Editing an antibody against ribonuclease P protein component 4

A histidine on one of the target's helices was the landmark of this site, with the starting antibody's heavy-chain loops gathered around it. The target was ribonuclease P protein component 4 from Methanoregula boonei, and the binder was an antibody Fv. All the structures and binding effects described here come from computation rather than experiment.

Target sequence: MKDKKRPPSVKPLARERIAVLFSEAEKIFHENPGYSDRYVALARKISMKERVRIDHEYRRRFCHHCSRYLVPGANMRVRVHHGWVAVTCLGCKKTTRYRVERTP

Starting antibody: VH: QVQLVESGGGVVRPGRSLRLSCAASGFTFSKYWMNWVRQAPGKGLEWVAYIWNDGSEKYYRDSVKGRFTISRDDSKNTLYLQMNSLRTEDTAVYYCARHKYRRSPGRGPFYTMDVWGLGTTVTVSS VL: DIVMTQSPLSLSVTPGEPASISCRSSQSLEAGPDMNLLDWYLQKPGHSPQLLIYLASERFSGVPDRFSGSGSGTEYTLKISRVEAEDVGVYYCMQSLQLPRTFGQGTKLEIK

This is the structural model for those sequences.
């Protein structure tokens, strides 16, 4: 007797699409940062439409204010404090703060 | 084969201007971001400015903002640094350096300064 | 600006003996897991700087394996397992985490 096949969730597909977009944004950044920014904007649209959080590993790779793709040493400023990190986008000049969690 | 050669240094009085050039060869210049780094006599290295490969973004250290302009001409494979209102503290050997985009699996992207020029000397004195 | 502090500022080593150079940053240089944006440069006498190590521990192409880098966060070390005459010069650490890029003061390595 075979188990009933469960319908696939749309969220795993949305997560895969978001991951591909961030991979493409990284690949194209040096040649055309504008395309990287467009890929980030599309990933954020998918995230909102499908109600899927952008994974933690991508969270600091873009400006949450203007959607620019961010690369350390290129277009962002990082200040590290006890318990948190402040990332400033050099394009729009706005700052996002991230809590630094201790590794277990 | 990859080479960067600076020129345009000299001796000038404070308040004057100089234009440095950096001639690139052996690689596709238009694909690389470029830096200027300087070294005062007997001192360490100090980053000055860089420019993106398409010239759309330029960044400067605070002490030179408003006085120095970085630029590039991809048809001539040449990087420039226009230095206005020169001060004695601008006295240094000026290097250009190639800004290499790097990717490492599992660790996101970053840049290194992998190729440096020979340097050109700027002396600002009364 | 991130302040980079090297020690020692001068080092005199017998050929064939090891050398160790420390670099401390005023804030963490970690940009992600196992991603420490700290580079090492050597400036040989009369020459321009040359890249030795990036990502704290990765040797640049053509750099001999007697050079090794380690460290994380705010503390970094460059080691030379057996110093050779060609290793003479000034060693700089540099943070590549943000603008402006900033260098340590330099460590002059000499042969006894």
């Amino acid at each position: 007797m075979k188990d009933k096949k469960r319908p696939p969730s749309v969220k795993p597909l949305a997560r895969e699409r978001i991951a591909v977009l961030f991979s493409e944004a990284e690949k194209i950044f040096h040649e055309n940062p504008g395309y990287s920014d467009r890929y980030v904007a599309l990933a954020r649209k998918i995230s909102m439409k499908e109600r899927v959080r952008i994974d933690h590993e991508y969270r600091r790779r873009f400006c949450h204010h203007c959607s620019r793709y961010l690369v350390p040493g290129a277009n962002m400023r990082v200040r590290v404090h006890h318990g948190w990190v402040a990332v400033t986008c050099l394009g729009c000049k706005k700052t996002t703060r991230y809590r630094v969690e201790r590794t277990p | 084969q990859v080479q960067l050669v600076e020129s345009g240094g000299g001796v000038v009085r404070p308040g004057r201007s100089l234009r440095l050039s950096c001639a690139a060869s052996g690689f596709t210049f238009s694909k690389y971001w470029m830096n200027w780094v300087r070294q005062a006599p007997g001192k360490g290295l100090e980053w000055v400015a860089y420019i993106w490969n398409d010239g759309s973004e330029k960044y400067y250290r605070d002490s030179v903002k408003g006085r120095f302009t970085i630029s590039r001409d991809d048809s001539k494979n040449t990087l420039y640094l226009q230095m206005n209102s020169l001060r004695t503290e601008d006295t240094a050997v000026y290097y250009c350096a190639r800004h290499k985009y790097r990717r490492s699996p599992g660790r996101g992207p970053f840049y290194t300064m992998d190729v440096w020029g020979l340097g050109t000397t700027v002396t600002v004195s009364s | 600006d991130i302040v980079m502090t090297q020690s020692p500022l001068s080092l005199s080593v017998t050929p064939g003996e090891p050398a160790s150079i420390s670099c401390r940053s005023s804030q963490s240089l970690e940009a992600g897991p196992d991603m420490n944006l700290l580079d090492w440069y050597l400036q040989k006498p009369g020459h321009s700087p040359q890249l030795l190590i990036y990502l704290a521990s990765e040797r640049f192409s053509g750099v001999p394996d007697r050079f090794s880098g380690s460290g994380s966060g705010t503390e970094y070390t460059l080691k030379i397992s057996r110093v050779e005459a060609e290793d003479v010069g000034v060693y700089y650490c540099m943070q590549s985490l943000q603008l402006p890029r900033t260098f340590g003061q330099g460590t002059k390595l000499e042969i006894k």

Numbering runs sequentially along each chain, without an antibody numbering scheme. Antibody residues are marked heavy or light, and all others belong to the target. Each step was compared with the reference, meaning the best design up to that point.

The first step was heavy N53R + light S96T. Heavy Asn53, in CDR-H2, hydrogen-bonded to the backbone of that histidine, His30, while light Ser96, in CDR-L3, grazed Pro72 and Gly73. The pair was predicted to boost binding and became the reference. The arginine lay against His30 and formed a salt bridge with Glu31, although heavy Trp33 lost its hydrogen bond to His30. The threonine added no contacts, so charge pairing is a plausible explanation, but the edits were not tested separately.

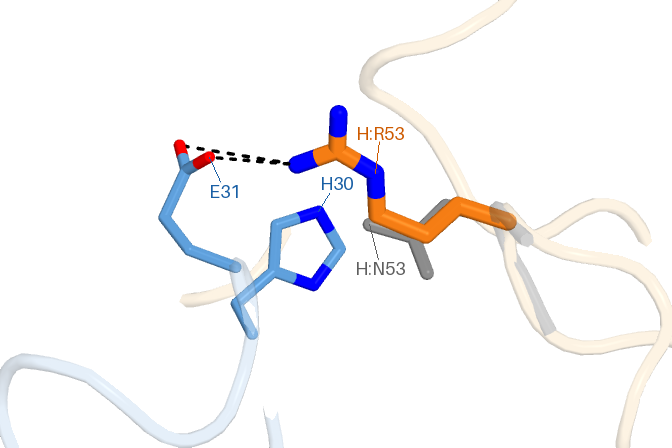
Heavy N53R beside target His30 and Glu31, with the old side chain in gray, the new one in orange and target residues in blue. The close-ups each come from a single predicted structure, whose polar contacts are dashed; a bond that most other predictions lack is treated as absent in the text.

Next came heavy Y101H + G108W, both in CDR-H3. The tyrosine rested on Phe29 and His30 and hydrogen-bonded to the Glu26 backbone, while the glycine only brushed Glu26 and Arg61. Predicted binding hardly moved, and the reference stayed. The histidine kept only the His30 contact, whereas the tryptophan reached Arg60, Arg61, Val71, Pro72 and the Leu70 backbone. A loss and a gain may have cancelled.

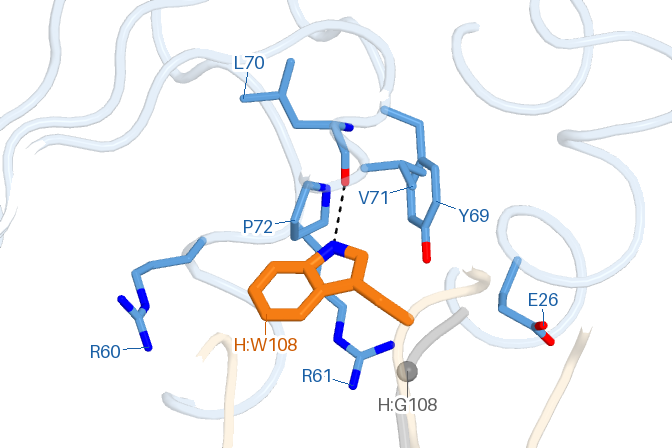
Heavy G108W with target Arg60, Arg61, Leu70, Val71 and Pro72.

Light L99Y enlarged a CDR-L3 leucine that sat loosely near Gly73, Ala74, Met76, Arg77 and Leu90. It was expected neither to help nor to hurt, and was dropped. The tyrosine met Leu90 and hydrogen-bonded to the Ala74 backbone, but heavy Trp52 came away from Phe29 and Pro33, perhaps offsetting the gain.

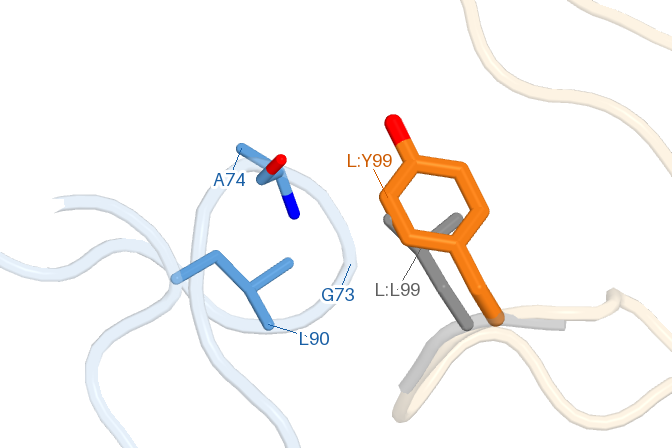
Light L99Y with target Gly73, Ala74 and Leu90.

Heavy W52L + Y111N replaced two aromatics. The CDR-H2 tryptophan covered Phe29, Pro33 and Asn75, and the CDR-H3 tyrosine touched Phe29, Val71 and Ala74 while hydrogen-bonding to His30. This design was predicted to bind far more weakly and was discarded. Both smaller side chains only skimmed the target, which suggests that a largely nonpolar patch had lost too much cover.

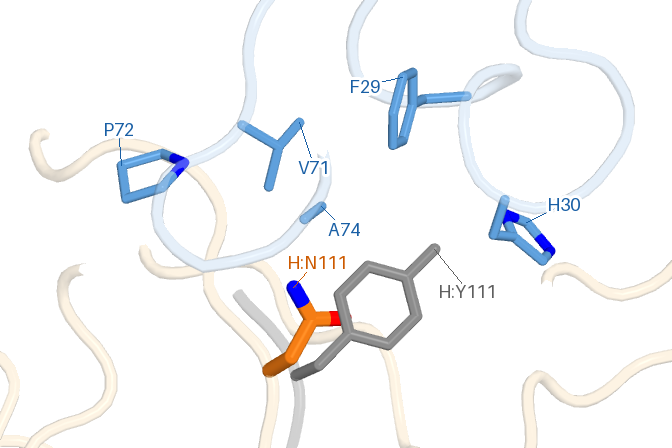
Heavy Y111N with target Phe29, His30, Val71, Pro72 and Ala74.

In heavy Y59L + R103H, the old CDR-H2 tyrosine leaned on Leu90, and the old CDR-H3 arginine touched Lys27 and formed a salt bridge with Glu26. The complex was predicted to be about as stable as before, so neither edit was kept. The leucine made little contact, but the histidine hydrogen-bonded to Glu26, possibly standing in for the salt bridge.

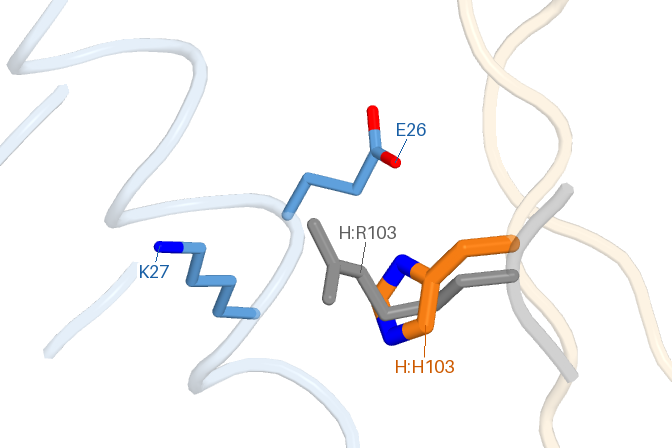
Heavy R103H with target Glu26 and Lys27.

Heavy K31L + Y59S changed that same tyrosine on Leu90, along with a CDR-H1 lysine whose backbone hydrogen-bonded to His30. With little change in expected binding, the reference held. The leucine preserved the bond, as a main-chain interaction would allow. The serine had no lasting contact, hinting again that packing against Leu90 was dispensable.

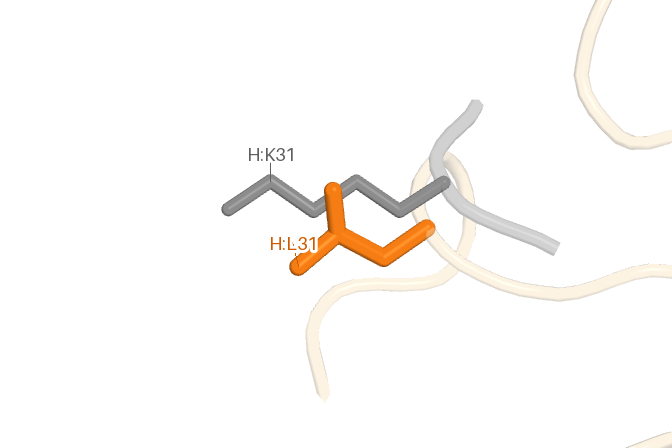
Heavy K31L, with no target residue near enough to be drawn.

The following step was heavy W52F + G108H. The tryptophan lay over Phe29, Pro33 and Asn75, and the glycine scarcely reached Glu26 and Arg61. Together the edits were predicted to destabilize the complex severely, and they were rejected. The phenylalanine retained only Pro33, while the histidine contacted Arg61, Tyr69, Val71, Pro72 and the Leu70 backbone. Heavy Pro109 left Val71 and light Ala31 left Pro72, so crowding by the histidine, the smaller ring at heavy position 52, or both could be responsible.

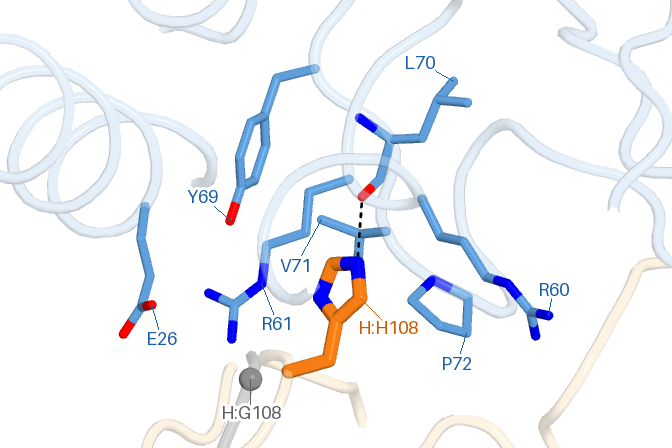
Heavy G108H with target Arg61, Tyr69, Leu70, Val71 and Pro72.

Light R101Y exchanged a CDR-L3 arginine that sat against Gly73 and hydrogen-bonded to its backbone. The edit was expected to help slightly and entered the reference. The tyrosine made the same contacts, so these do not explain the small gain.

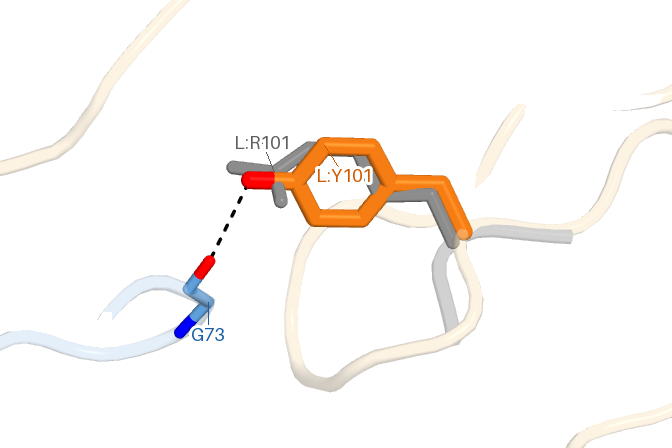
Light R101Y with target Gly73.

Light G32Y added a side chain to CDR-L1 where the glycine had no persistent contact. The result was predicted to bind more tightly and became the reference. The ring settled against Arg60, Arg61 and Pro72, with a hydrogen bond to the Arg60 backbone, and the backbone of heavy Arg107 gained a bond to Arg61. Aromatic rings pack well against arginine and proline, so this single edit probably worked by extending the interface.

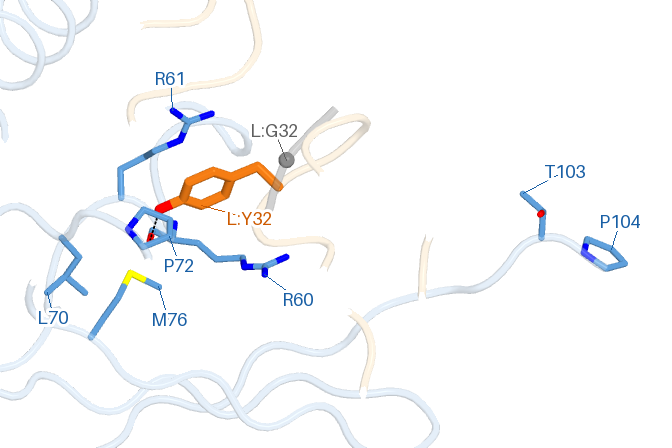
Light G32Y with target Arg60, Arg61 and Pro72.

Then came heavy E57M + light Q98N. The CDR-H2 glutamate had no regular partner on the target, while the CDR-L3 glutamine touched Arg77 and hydrogen-bonded to the Val78 backbone. Predicted to bind better, this design took over as the reference. The shorter asparagine kept both interactions and also packed against Val78. The methionine stayed clear of the target, though heavy Trp52 gained contact with Ala74. A closer fit at the strand or an indirect effect on CDR-H2 might account for the result.

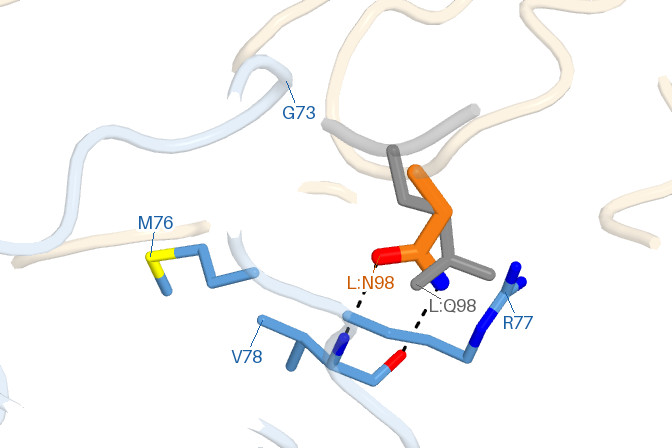
Light Q98N with target Gly73, Met76, Arg77 and Val78.

Heavy W33L + light N98M replaced the CDR-H1 tryptophan on Phe29, His30 and Ala74, and the new asparagine on Arg77 and Val78. The pair was predicted to diminish binding and was set aside. The leucine barely reached His30, and the methionine kept the packing but lost the bond to the Val78 backbone. Either loss could have mattered.

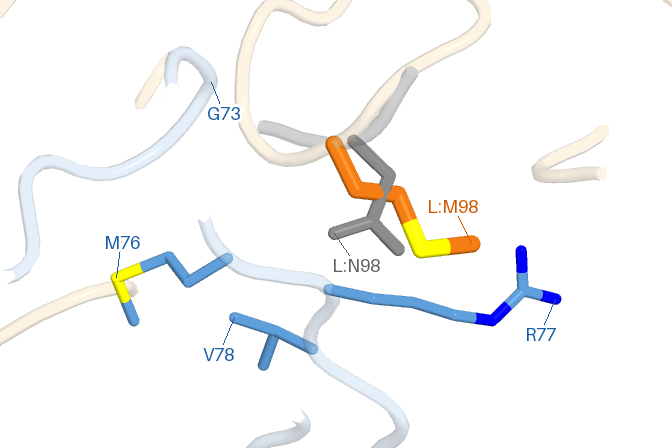
Light N98M with target Gly73, Met76, Arg77 and Val78.

Heavy Y101D + R103D altered the tyrosine on Phe29, His30 and the Glu26 backbone, and the arginine paired with Glu26. These edits were expected to hurt and were not retained. Heavy Asp101 hydrogen-bonded to His30 without the ring's packing, and heavy Asp103 lost contact. Heavy Arg102 took over the salt bridge, but apparently could not make up for the missing ring or the extra negative charge near Glu26.

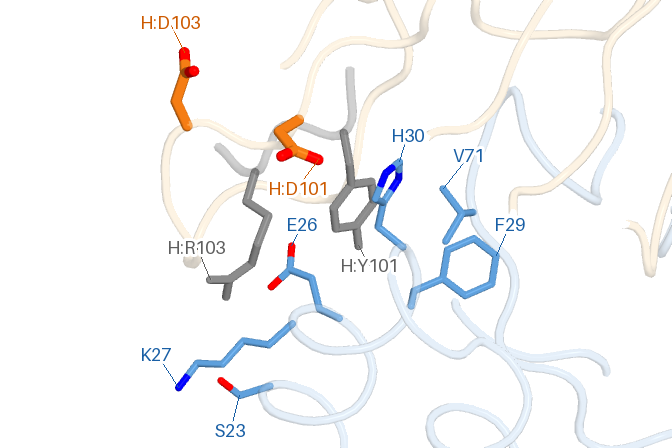
Heavy Y101D + R103D with target Glu26, Lys27, Phe29 and His30.

Heavy Y50H + light Y32M swapped a CDR-H2 tyrosine bonded to the Ala74 backbone and the tyrosine on Arg60, Arg61 and Pro72. Binding was predicted to be much the same, leaving the reference in place. The histidine only grazed Gly73, but the methionine still lay along both arginines, which may have preserved much of the ring's benefit.

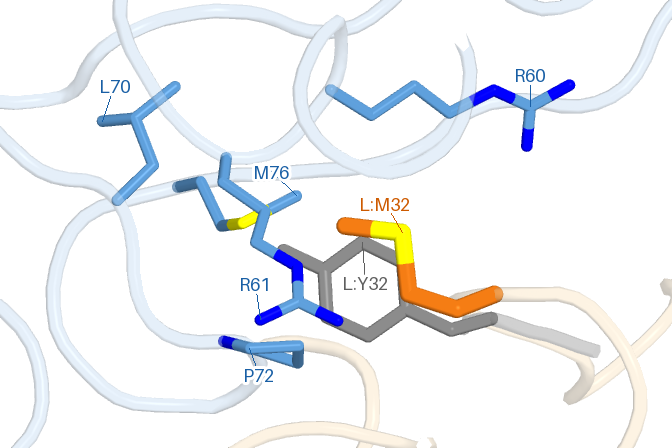
Light Y32M with target Arg60, Arg61 and Pro72.

Heavy Y32N changed a CDR-H1 tyrosine with only a glancing contact to His30. It made no clear difference to predicted binding and was left out. The asparagine touched His30 just as lightly, consistent with a peripheral position.

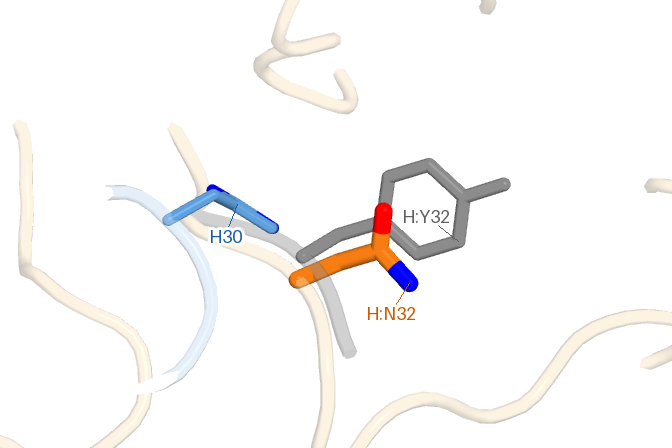
Heavy Y32N with target His30.

Heavy W52S + P109G removed the tryptophan on Phe29, Pro33, Ala74 and Asn75 and the CDR-H3 proline on Glu26 and Val71. The design was predicted to bind about equally well, and the reference stood. The serine lost contact and the glycine kept little, but heavy Met57 now met Pro33 and heavy Tyr59 hydrogen-bonded to Arg77. Those neighbors may have compensated, and the methionine had been absent when heavy Trp52 was edited before.

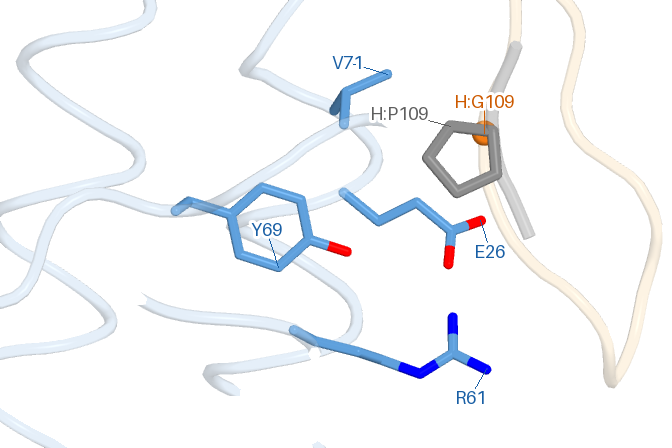
Heavy P109G with target Glu26, Arg61, Tyr69 and Val71.

Heavy Y101H + light A31D revisited the tyrosine on Glu26, Phe29 and His30, together with a CDR-L1 alanine that touched Pro72 and bonded to Arg60 through its own backbone. This design was predicted to bind worse and was not adopted. The histidine again held only His30, the aspartate held only Pro72, and heavy Arg103 lost its packing on Glu26 and Lys27. A looser hold on the helix is a plausible cause, though the aspartate may have contributed.

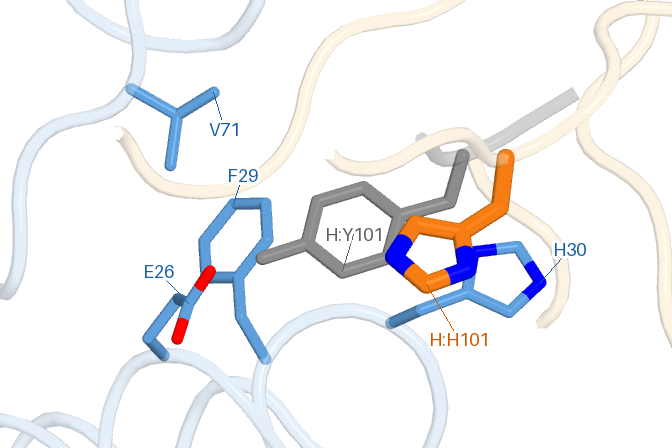
Heavy Y101H with target Glu26, Phe29, His30 and Val71.

The best design overall carried heavy N53R + E57M and light G32Y + S96T + Q98N + R101Y. It was predicted to bind far better than the starting antibody, and its interface was modelled with confidence.

Final antibody: VH: QVQLVESGGGVVRPGRSLRLSCAASGFTFSKYWMNWVRQAPGKGLEWVAYIWRDGSMKYYRDSVKGRFTISRDDSKNTLYLQMNSLRTEDTAVYYCARHKYRRSPGRGPFYTMDVWGLGTTVTVSS VL: DIVMTQSPLSLSVTPGEPASISCRSSQSLEAYPDMNLLDWYLQKPGHSPQLLIYLASERFSGVPDRFSGSGSGTEYTLKISRVEAEDVGVYYCMQTLNLPYTFGQGTKLEIK

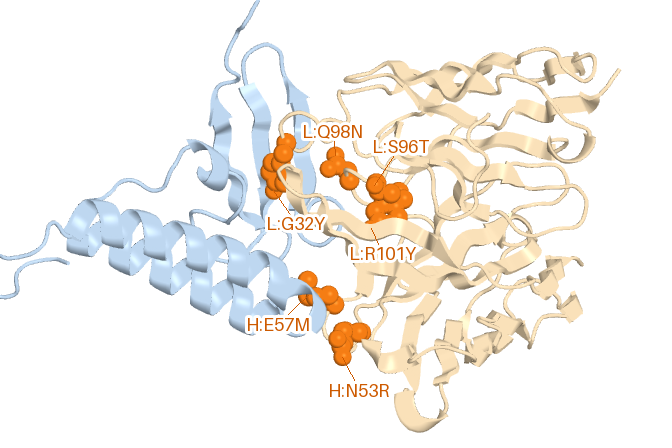
The final complex, with the target in pale blue, the antibody in pale orange and side chains that differ from the start as orange spheres.

Taken together, the predictions favored aromatic cover around target Phe29 and His30, supplied by heavy Trp33, heavy Tyr101 and heavy Tyr111, although each was only changed alongside another edit. Heavy Trp52 shared that patch but was replaceable in one setting. The helix's glutamates appeared to suit an arginine at heavy 53 and a hydrogen-bond donor, arginine or histidine, at heavy 103.

On the light chain, the predictions favored a bulky side chain at position 32 against target Arg60 and Arg61, the clearest gain from a single edit. They also leaned slightly toward tyrosine at light 101 beside Gly73 and, on evidence from paired edits, toward a short amide at light 98 bonding to the Val78 backbone. Heavy positions 31, 32 and 59 looked tolerant. The changes to avoid were shrinking several central aromatics together and placing acidic side chains near Glu26.